# Designing a nanobody against a plasmid stabilization protein

The target is a plasmid stabilization protein from Burkholderiaceae, possibly a single domain of it.

Target sequence: MALDVTWSQEALDDLKRLYDFLVLNNPAAATQSTIDLIDGVDFVVDNPGLAVKLPQFAPVDIRRAFVSRYEIRFAFNLSDDQIDVVRIFSQREDR

Starting nanobody, numbered sequentially along the chain: EVQLVESGGGVVQPGGSLRLSCVASRITFNINYMAWYRQTPGNQRDWLATILGEDQKGYADSVKGRFTVSRDNAKNTVYLQMNSLRPEDTALYYCRDLLSLYWGQGTLVTVSS

Co-folded model of the target and the binder:
Amino acid sequence: MALDVTWSQEALDDLKRLYDFLVLNNPAAATQSTIDLIDGVDFVVDNPGLAVKLPQFAPVDIRRAFVSRYEIRFAFNLSDDQIDVVRIFSQREDR
Amino acid sequence: EVQLVESGGGVVQPGGSLRLSCVASRITFNINYMAWYRQTPGNQRDWLATILGEDQKGYADSVKGRFTVSRDNAKNTVYLQMNSLRPEDTALYYCRDLLSLYWGQGTLVTVSS
Repeated sequence: MALDVTWSQEALDDLKRLYDFLVLNNPAAATQSTIDLIDGVDFVVDNPGLAVKLPQFAPVDIRRAFVSRYEIRFAFNLSDDQIDVVRIFSQREDR
Repeated sequence: EVQLVESGGGVVQPGGSLRLSCVASRITFNINYMAWYRQTPGNQRDWLATILGEDQKGYADSVKGRFTVSRDNAKNTVYLQMNSLRPEDTALYYCRDLLSLYWGQGTLVTVSS
């Protein structure tokens, strides 16, 4: 069964923040980085074993994957065949 | 299935203006995260403009100051306002939903005397 992906408002706000950080210096690169990040999300959804559980969030099934320069956090709801993108961080950010 | 539909293309004289529309027909598309591209024969699609969220916009140098991206949430539509058009702006114009990576079908703009 295919997994559905949704984006939380927090993850959408993270995309805006990451784009805004890049866009002033190189708008084409900012757009391409956003596309690469979203491609990476699709890749993880197609290969969910790439996402590693973060046990500190149990019983909520939060997992993490690294795509390019980004750390992406997902909430897995496998009983509903759903993965939510919940947070995105660049590896250069303080959290 | 066709889920993004561009319109507003046509023939216009140099110096003229056109407004392109991209209507998202399914509620699952998020018009706040969209980009515009254009393509001439034998070339790859060139990025023109991106809108993310309410006020985050980016433009290619070739169109900055002449093109403006905007949206109307009530109509589920993203716009590309093109001013001061030049013959080199002649192309097939596409919108793209960045969250699904889907493309529209394209609308043709011809800038010609």

Every structure and binding effect here is predicted by computation, and none is measured in a laboratory.

## Trial 1

Is Gln56→Arg + Ser100→Thr predicted to improve on the starting design? Yes, and it becomes the baseline. In CDR2, Gln56 rests against the target's Lys16, Tyr19 and Asp20. Arginine still lies along Lys16 and Tyr19, and its positive charge forms a salt bridge with Asp20. In CDR3, Ser100 has no lasting contact, while threonine grazes the target's Val5.

The binder also shifts: its Tyr33 gains the target's Leu15, its Leu52 gains Thr34, its Trp47 trades Pro27 and Ala28 for Ile35, and its Thr50 leaves Tyr19. The salt bridge plausibly contributes, but neither substitution can be credited alone.

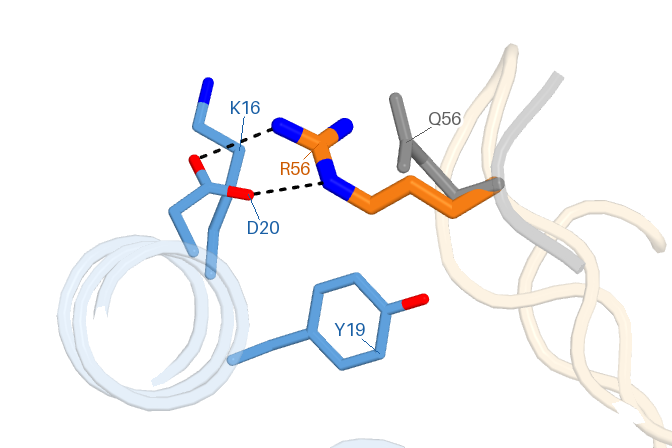
Gln56→Arg beside the target's Lys16, Tyr19 and Asp20, with the old binder overlaid on the new pose (old side chain gray, new orange, target residues blue). Throughout, dashed lines are the polar contacts of just the one model drawn; the text counts only contacts that most of the models share.

## Trial 2

Would Lys57→Leu be expected to raise or lower binding? Raise it, most likely, so Leu57 joins the baseline. This CDR2 position only brushes the target's Tyr19, whether charged or hydrophobic. The contacts do not explain the gain.

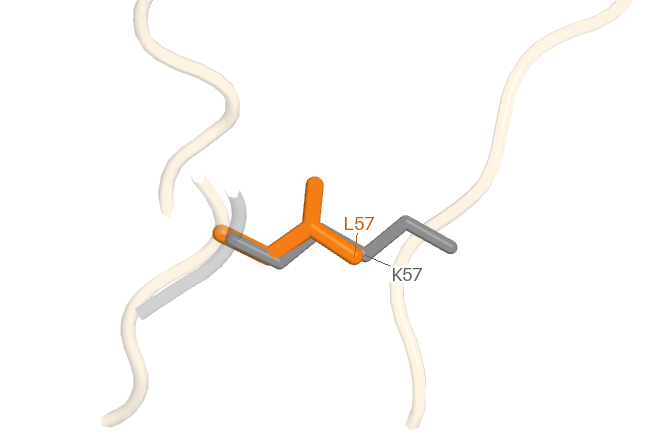
Lys57→Leu, with no target residue near enough to be drawn.

## Trial 3

After Leu98→Ile + Leu99→Pro, does the modelled binder attach better? No, far less well. In the baseline's CDR3, Leu98 sits against the target's Ile35 and Ile38, while Leu99 contacts Trp7 and Leu12 and hydrogen-bonds to Trp7 through the backbone. The variant cannot be placed reliably. Both new residues restrict the backbone more than leucine does, which may distort the loop.

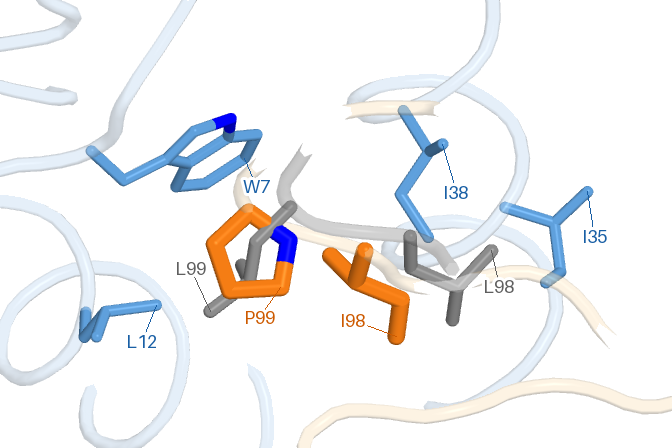
Leu98→Ile + Leu99→Pro with the target's Trp7, Leu12, Ile35 and Ile38.

## Trial 4

Does Leu101→Ser help or hurt predicted binding? It hurts badly. Leu101 in CDR3 lies against the target's Val5 and Asp42. Serine replaces that packing with a hydrogen bond to Asp42, apparently a poor trade at a spot bordered by the target's hydrophobic Ile38, Val41 and Val45.

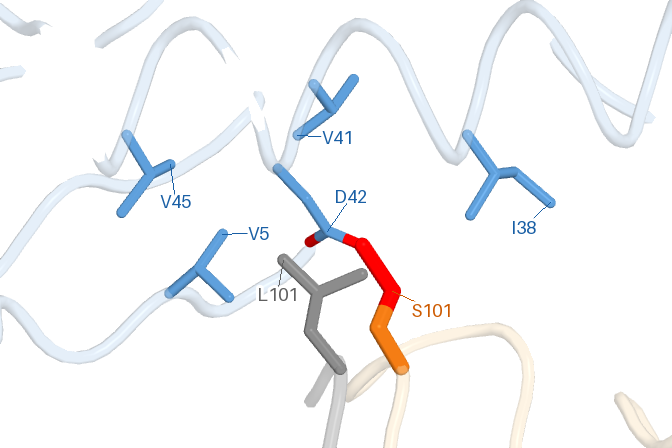
Leu101→Ser with the target's Val5, Ile38, Val41, Asp42 and Val45.

## Trial 5

Is Thr50→Val a predicted improvement over the baseline? Yes, and it is carried forward. Thr50 in CDR2 only skims the target's Thr31 and Ile35. Valine, with a methyl in place of the hydroxyl, settles against both, so this patch seems to prefer a nonpolar partner. The binder's framework Trp47 also gains a hydrogen bond to the target's Gln32, although Leu98 loses its contact with Ile35 and Leu101 its contact with Val5.

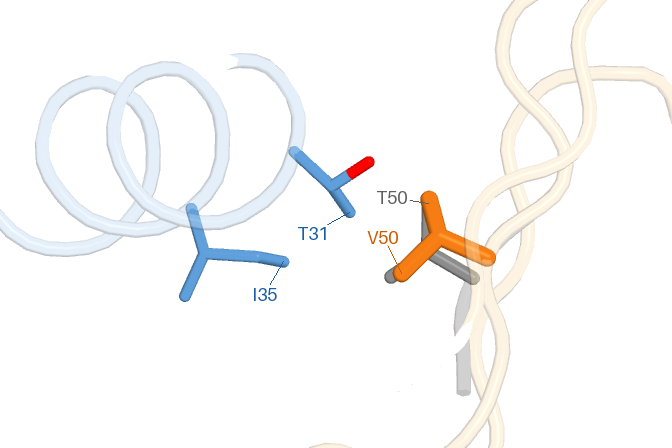
Thr50→Val with the target's Thr31 and Ile35.

## Trial 6

Should we expect Leu99→Pro alone to raise or lower binding? Lower it, and sharply. Proline keeps the backbone hydrogen bond and the packing at the target's Trp7 but no longer reaches Leu12. The binder's Tyr33 moves from Leu15 to Lys16, and its Val50 loses Thr31. The compact ring seems unable to fill the space that leucine occupies.

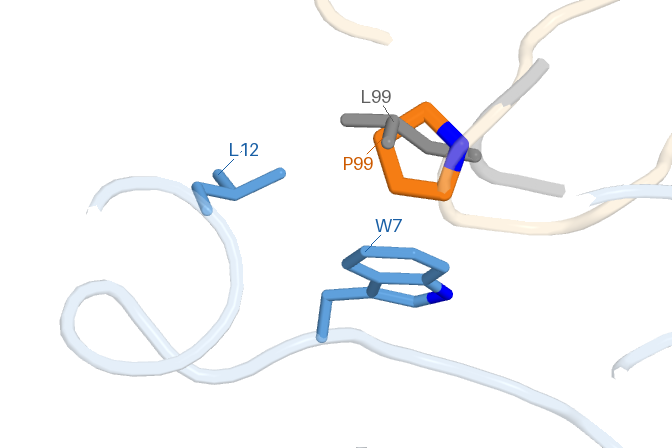
Leu99→Pro with the target's Trp7 and Leu12.

## Trial 7

With Tyr33→Asp, is the binder predicted to hold the target better? No, much less well. Tyr33 in CDR1 covers the target's Leu12 and Leu15, and aspartate gives up both for a salt bridge with Lys16. The binder's Trp47 also loses Gln32, and its Val50 loses Thr31. An ion pair probably cannot repay the loss of aromatic cover over these leucines.

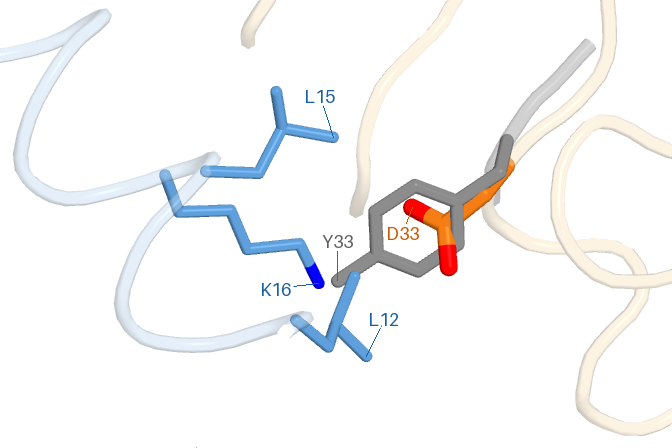
Tyr33→Asp with the target's Leu12, Leu15 and Lys16.

## Trial 8

Does combining Tyr33→Asp + Leu99→Pro help or hurt in the model? It hurts greatly. Asp33 again abandons the target's leucines for Lys16. Pro99 now touches Leu12 and keeps a backbone hydrogen bond with Trp7, but stops packing against it. A new backbone hydrogen bond from the binder's Leu57 to the target's Tyr19 does not rescue the pair.

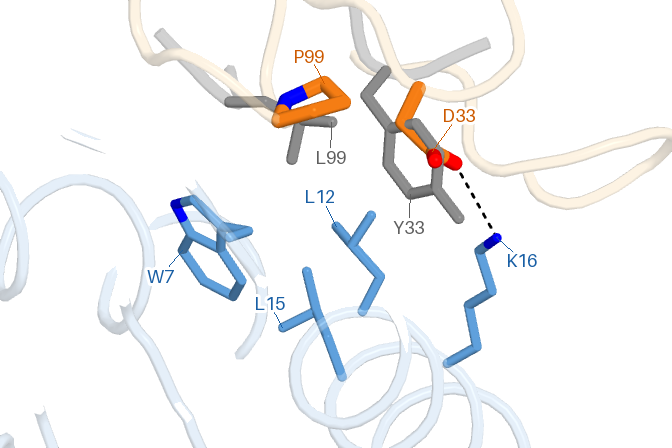
Tyr33→Asp + Leu99→Pro with the target's Trp7, Leu12, Leu15 and Lys16.

## Trial 9

Is Leu99→Pro + Leu101→Ser predicted to improve on the baseline? No, it is a long step backward. Pro99 contacts the target's Leu12 without packing on Trp7, and Ser101 swaps packing against Asp42 for a hydrogen bond. Each substitution is costly alone, and together they probably leave CDR3 with too little hydrophobic surface.

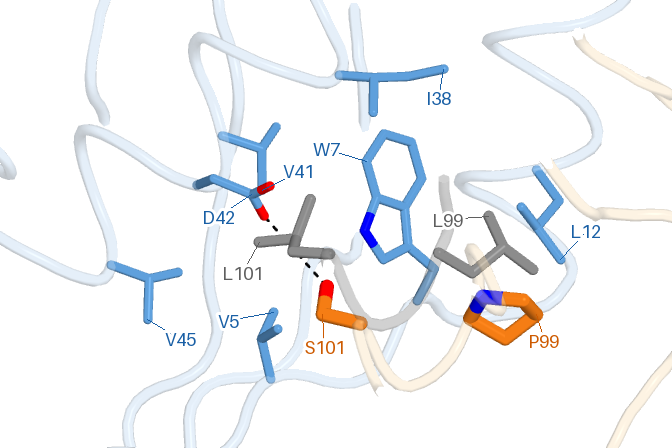
Leu99→Pro + Leu101→Ser with the target's Val5, Trp7, Leu12, Ile38, Val41, Asp42 and Val45.

## Trial 10

Would Leu98→Ile by itself be expected to raise or lower binding? Lower it, by a wide margin. Either isomer contacts the target's Ile38, so the local contact does not explain the drop. Elsewhere, the binder's Tyr33 loses Leu15, Val50 loses Thr31, and Trp47 loses its hydrogen bond to Gln32. Branching closer to the backbone may change how the whole binder sits.

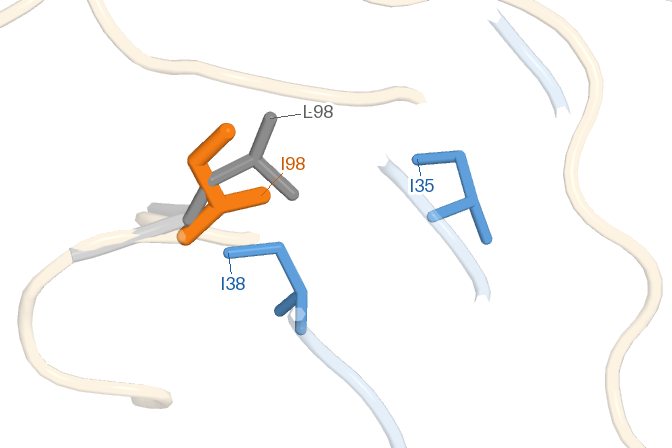
Leu98→Ile with the target's Ile35 and Ile38.

## Trial 11

After Leu99→Ile, does the modelled binder attach better? No, less well, though the loss is smaller than with proline. Isoleucine preserves the packing and backbone hydrogen bond at the target's Trp7 but misses Leu12. Neither replacement packs against both at once, which suggests that leucine's shape matters as well as its hydrophobicity.

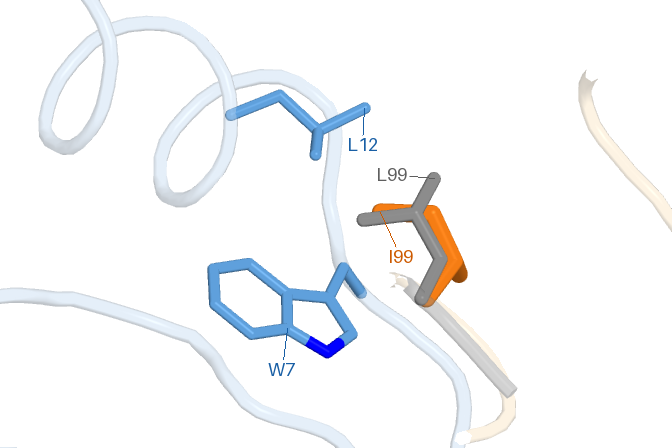
Leu99→Ile with the target's Trp7 and Leu12.

## Trial 12

Does Leu52→Tyr help or hurt predicted binding? It hurts severely. Leu52 in CDR2 fits against the target's Tyr19 and Thr34, whereas the tyrosine variant has no dependable bound position. The ring may be too large, but there are no reliable contacts to confirm this.

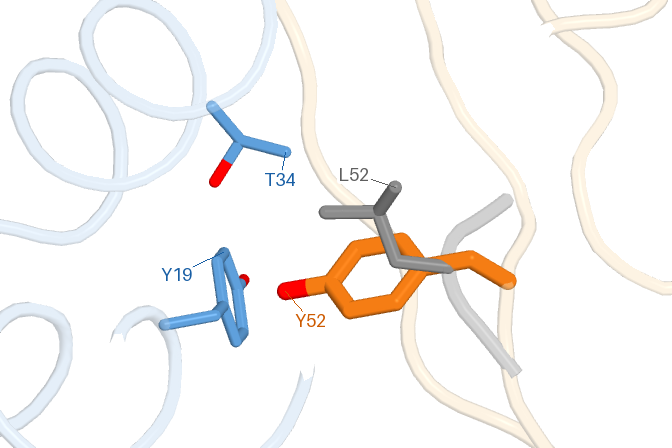
Leu52→Tyr, overlaid on the baseline's pose, with the target's Tyr19 and Thr34.

## Trial 13

Is Tyr33→Asp + Tyr102→Asn a predicted improvement? No, it falls far behind the baseline. Asp33 once more exchanges the target's Leu12 and Leu15 for a salt bridge with Lys16. In CDR3, Tyr102 lightly touches the target's Asp4, while asparagine makes no lasting contact. Since Tyr33→Asp alone causes a large drop, this trial says little about position 102.

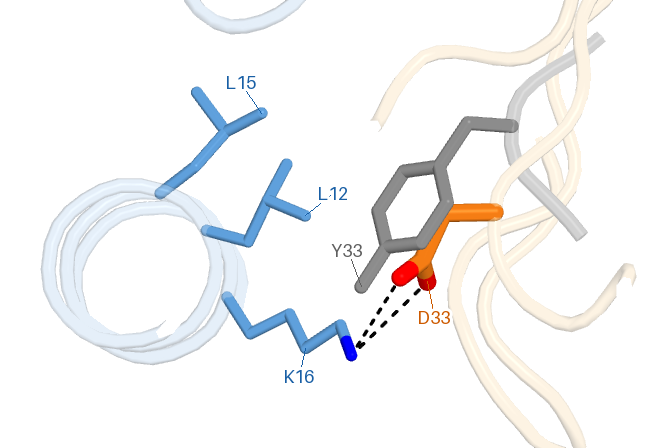
The Tyr33→Asp substitution with the target's Leu12, Leu15 and Lys16.

## Trial 14

Should Arg96→Leu be expected to raise or lower binding? Lower it, steeply. Arg96 in CDR3 forms salt bridges with the target's Asp39 and Asp42, which uncharged leucine cannot do. The binder adopts a different pose, with Leu96 against the target's Phe57. The arginine probably helps fix the binder's position on this helix.

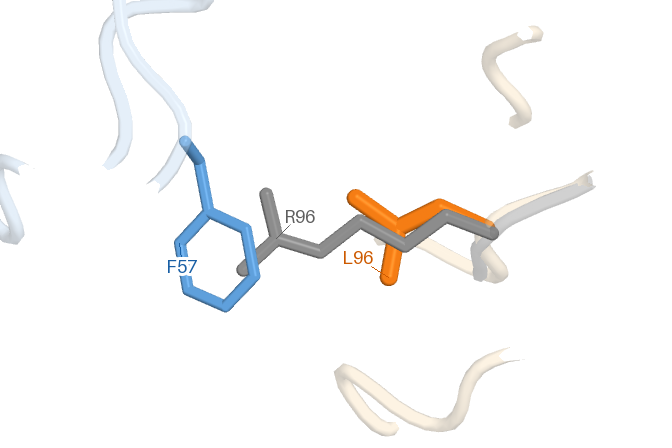
Arg96→Leu beside the target's Phe57, with the old binder overlaid on the new pose.

## Trial 15

With Leu101→Gly, is the binder predicted to attach better? No, less well. Without a side chain, position 101 hardly reaches the target's Asp42, and the binder's Tyr33 loses Leu15. Lost packing may explain why both glycine and serine trail leucine. Serine's larger drop, seen on an earlier baseline, could reflect the added cost of a hydroxyl in hydrophobic surroundings.

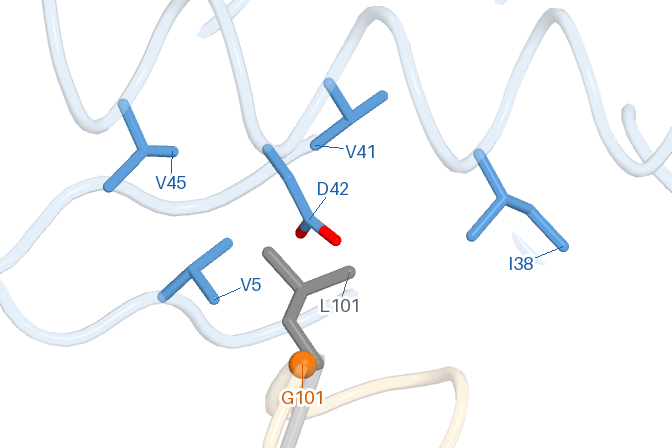
Leu101→Gly with the target's Val5, Ile38, Val41, Asp42 and Val45.

## Trial 16

Does Leu98→Ile + Leu99→Pro help or hurt predicted binding now that the baseline carries Val50? It hurts heavily again. This time the binder can be placed: Ile98 keeps the target's Ile38, and both new residues make backbone hydrogen bonds with Trp7. But Pro99 packs only on Leu12, and the binder's Tyr33, Trp47 and Val50 lose packing with Leu15, Gln32 and Thr31, respectively. Backbone bonding apparently cannot replace side-chain fit.

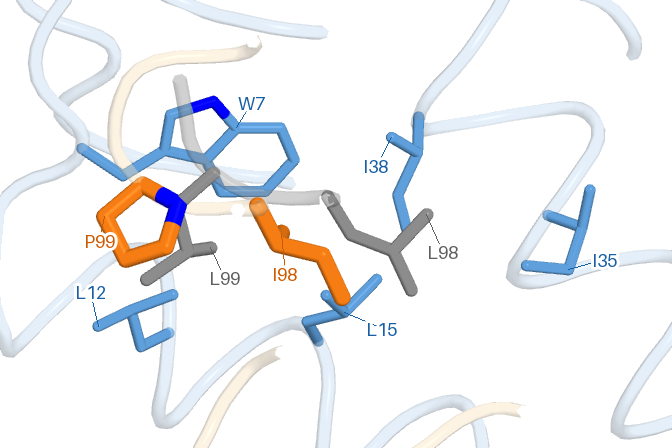
Leu98→Ile + Leu99→Pro with the target's Trp7, Leu12, Leu15, Ile35 and Ile38.

## What the target wants from a binder

The best design comes from trial 5 and carries Thr50→Val + Gln56→Arg + Lys57→Leu + Ser100→Thr. It is predicted to bind far better than the starting nanobody, with a confidently modelled interface.

Its sequence: EVQLVESGGGVVQPGGSLRLSCVASRITFNINYMAWYRQTPGNQRDWLAVILGEDRLGYADSVKGRFTVSRDNAKNTVYLQMNSLRPEDTALYYCRDLLTLYWGQGTLVTVSS

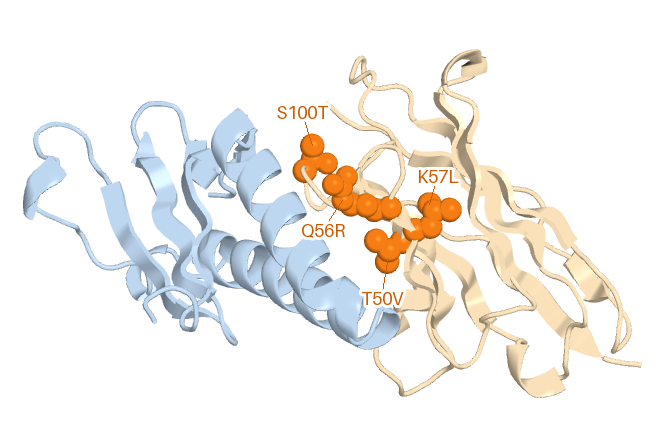
The whole final complex, with the target pale blue, the binder pale orange and the side chains that differ from the start as orange spheres.

The predictions favor closely fitted hydrophobic side chains on the binder. Tyr33 covers the target's Leu12 and Leu15, Val50 meets Thr31 and Ile35, and Leu52 fits against Tyr19 and Thr34. Trp47, never substituted, lies along Thr31, Gln32 and Ile35. In CDR3, leucine beats every replacement tried: at 98 against the target's Ile38, at 99 across Trp7 and Leu12, and at 101 beside Asp42.

They also favor positive charge facing the target's aspartates: Arg96 for Asp39 and Asp42, and probably Arg56 for Asp20, though it is tested only together with Thr100. Leu57 is preferred to lysine for reasons the contacts leave open.

The changes to avoid, on these predictions, are losing the charge at binder position 96, putting tyrosine at 52, reshaping or shrinking the CDR3 leucines, and trading packing at 33 or 101 for a salt bridge or hydrogen bond.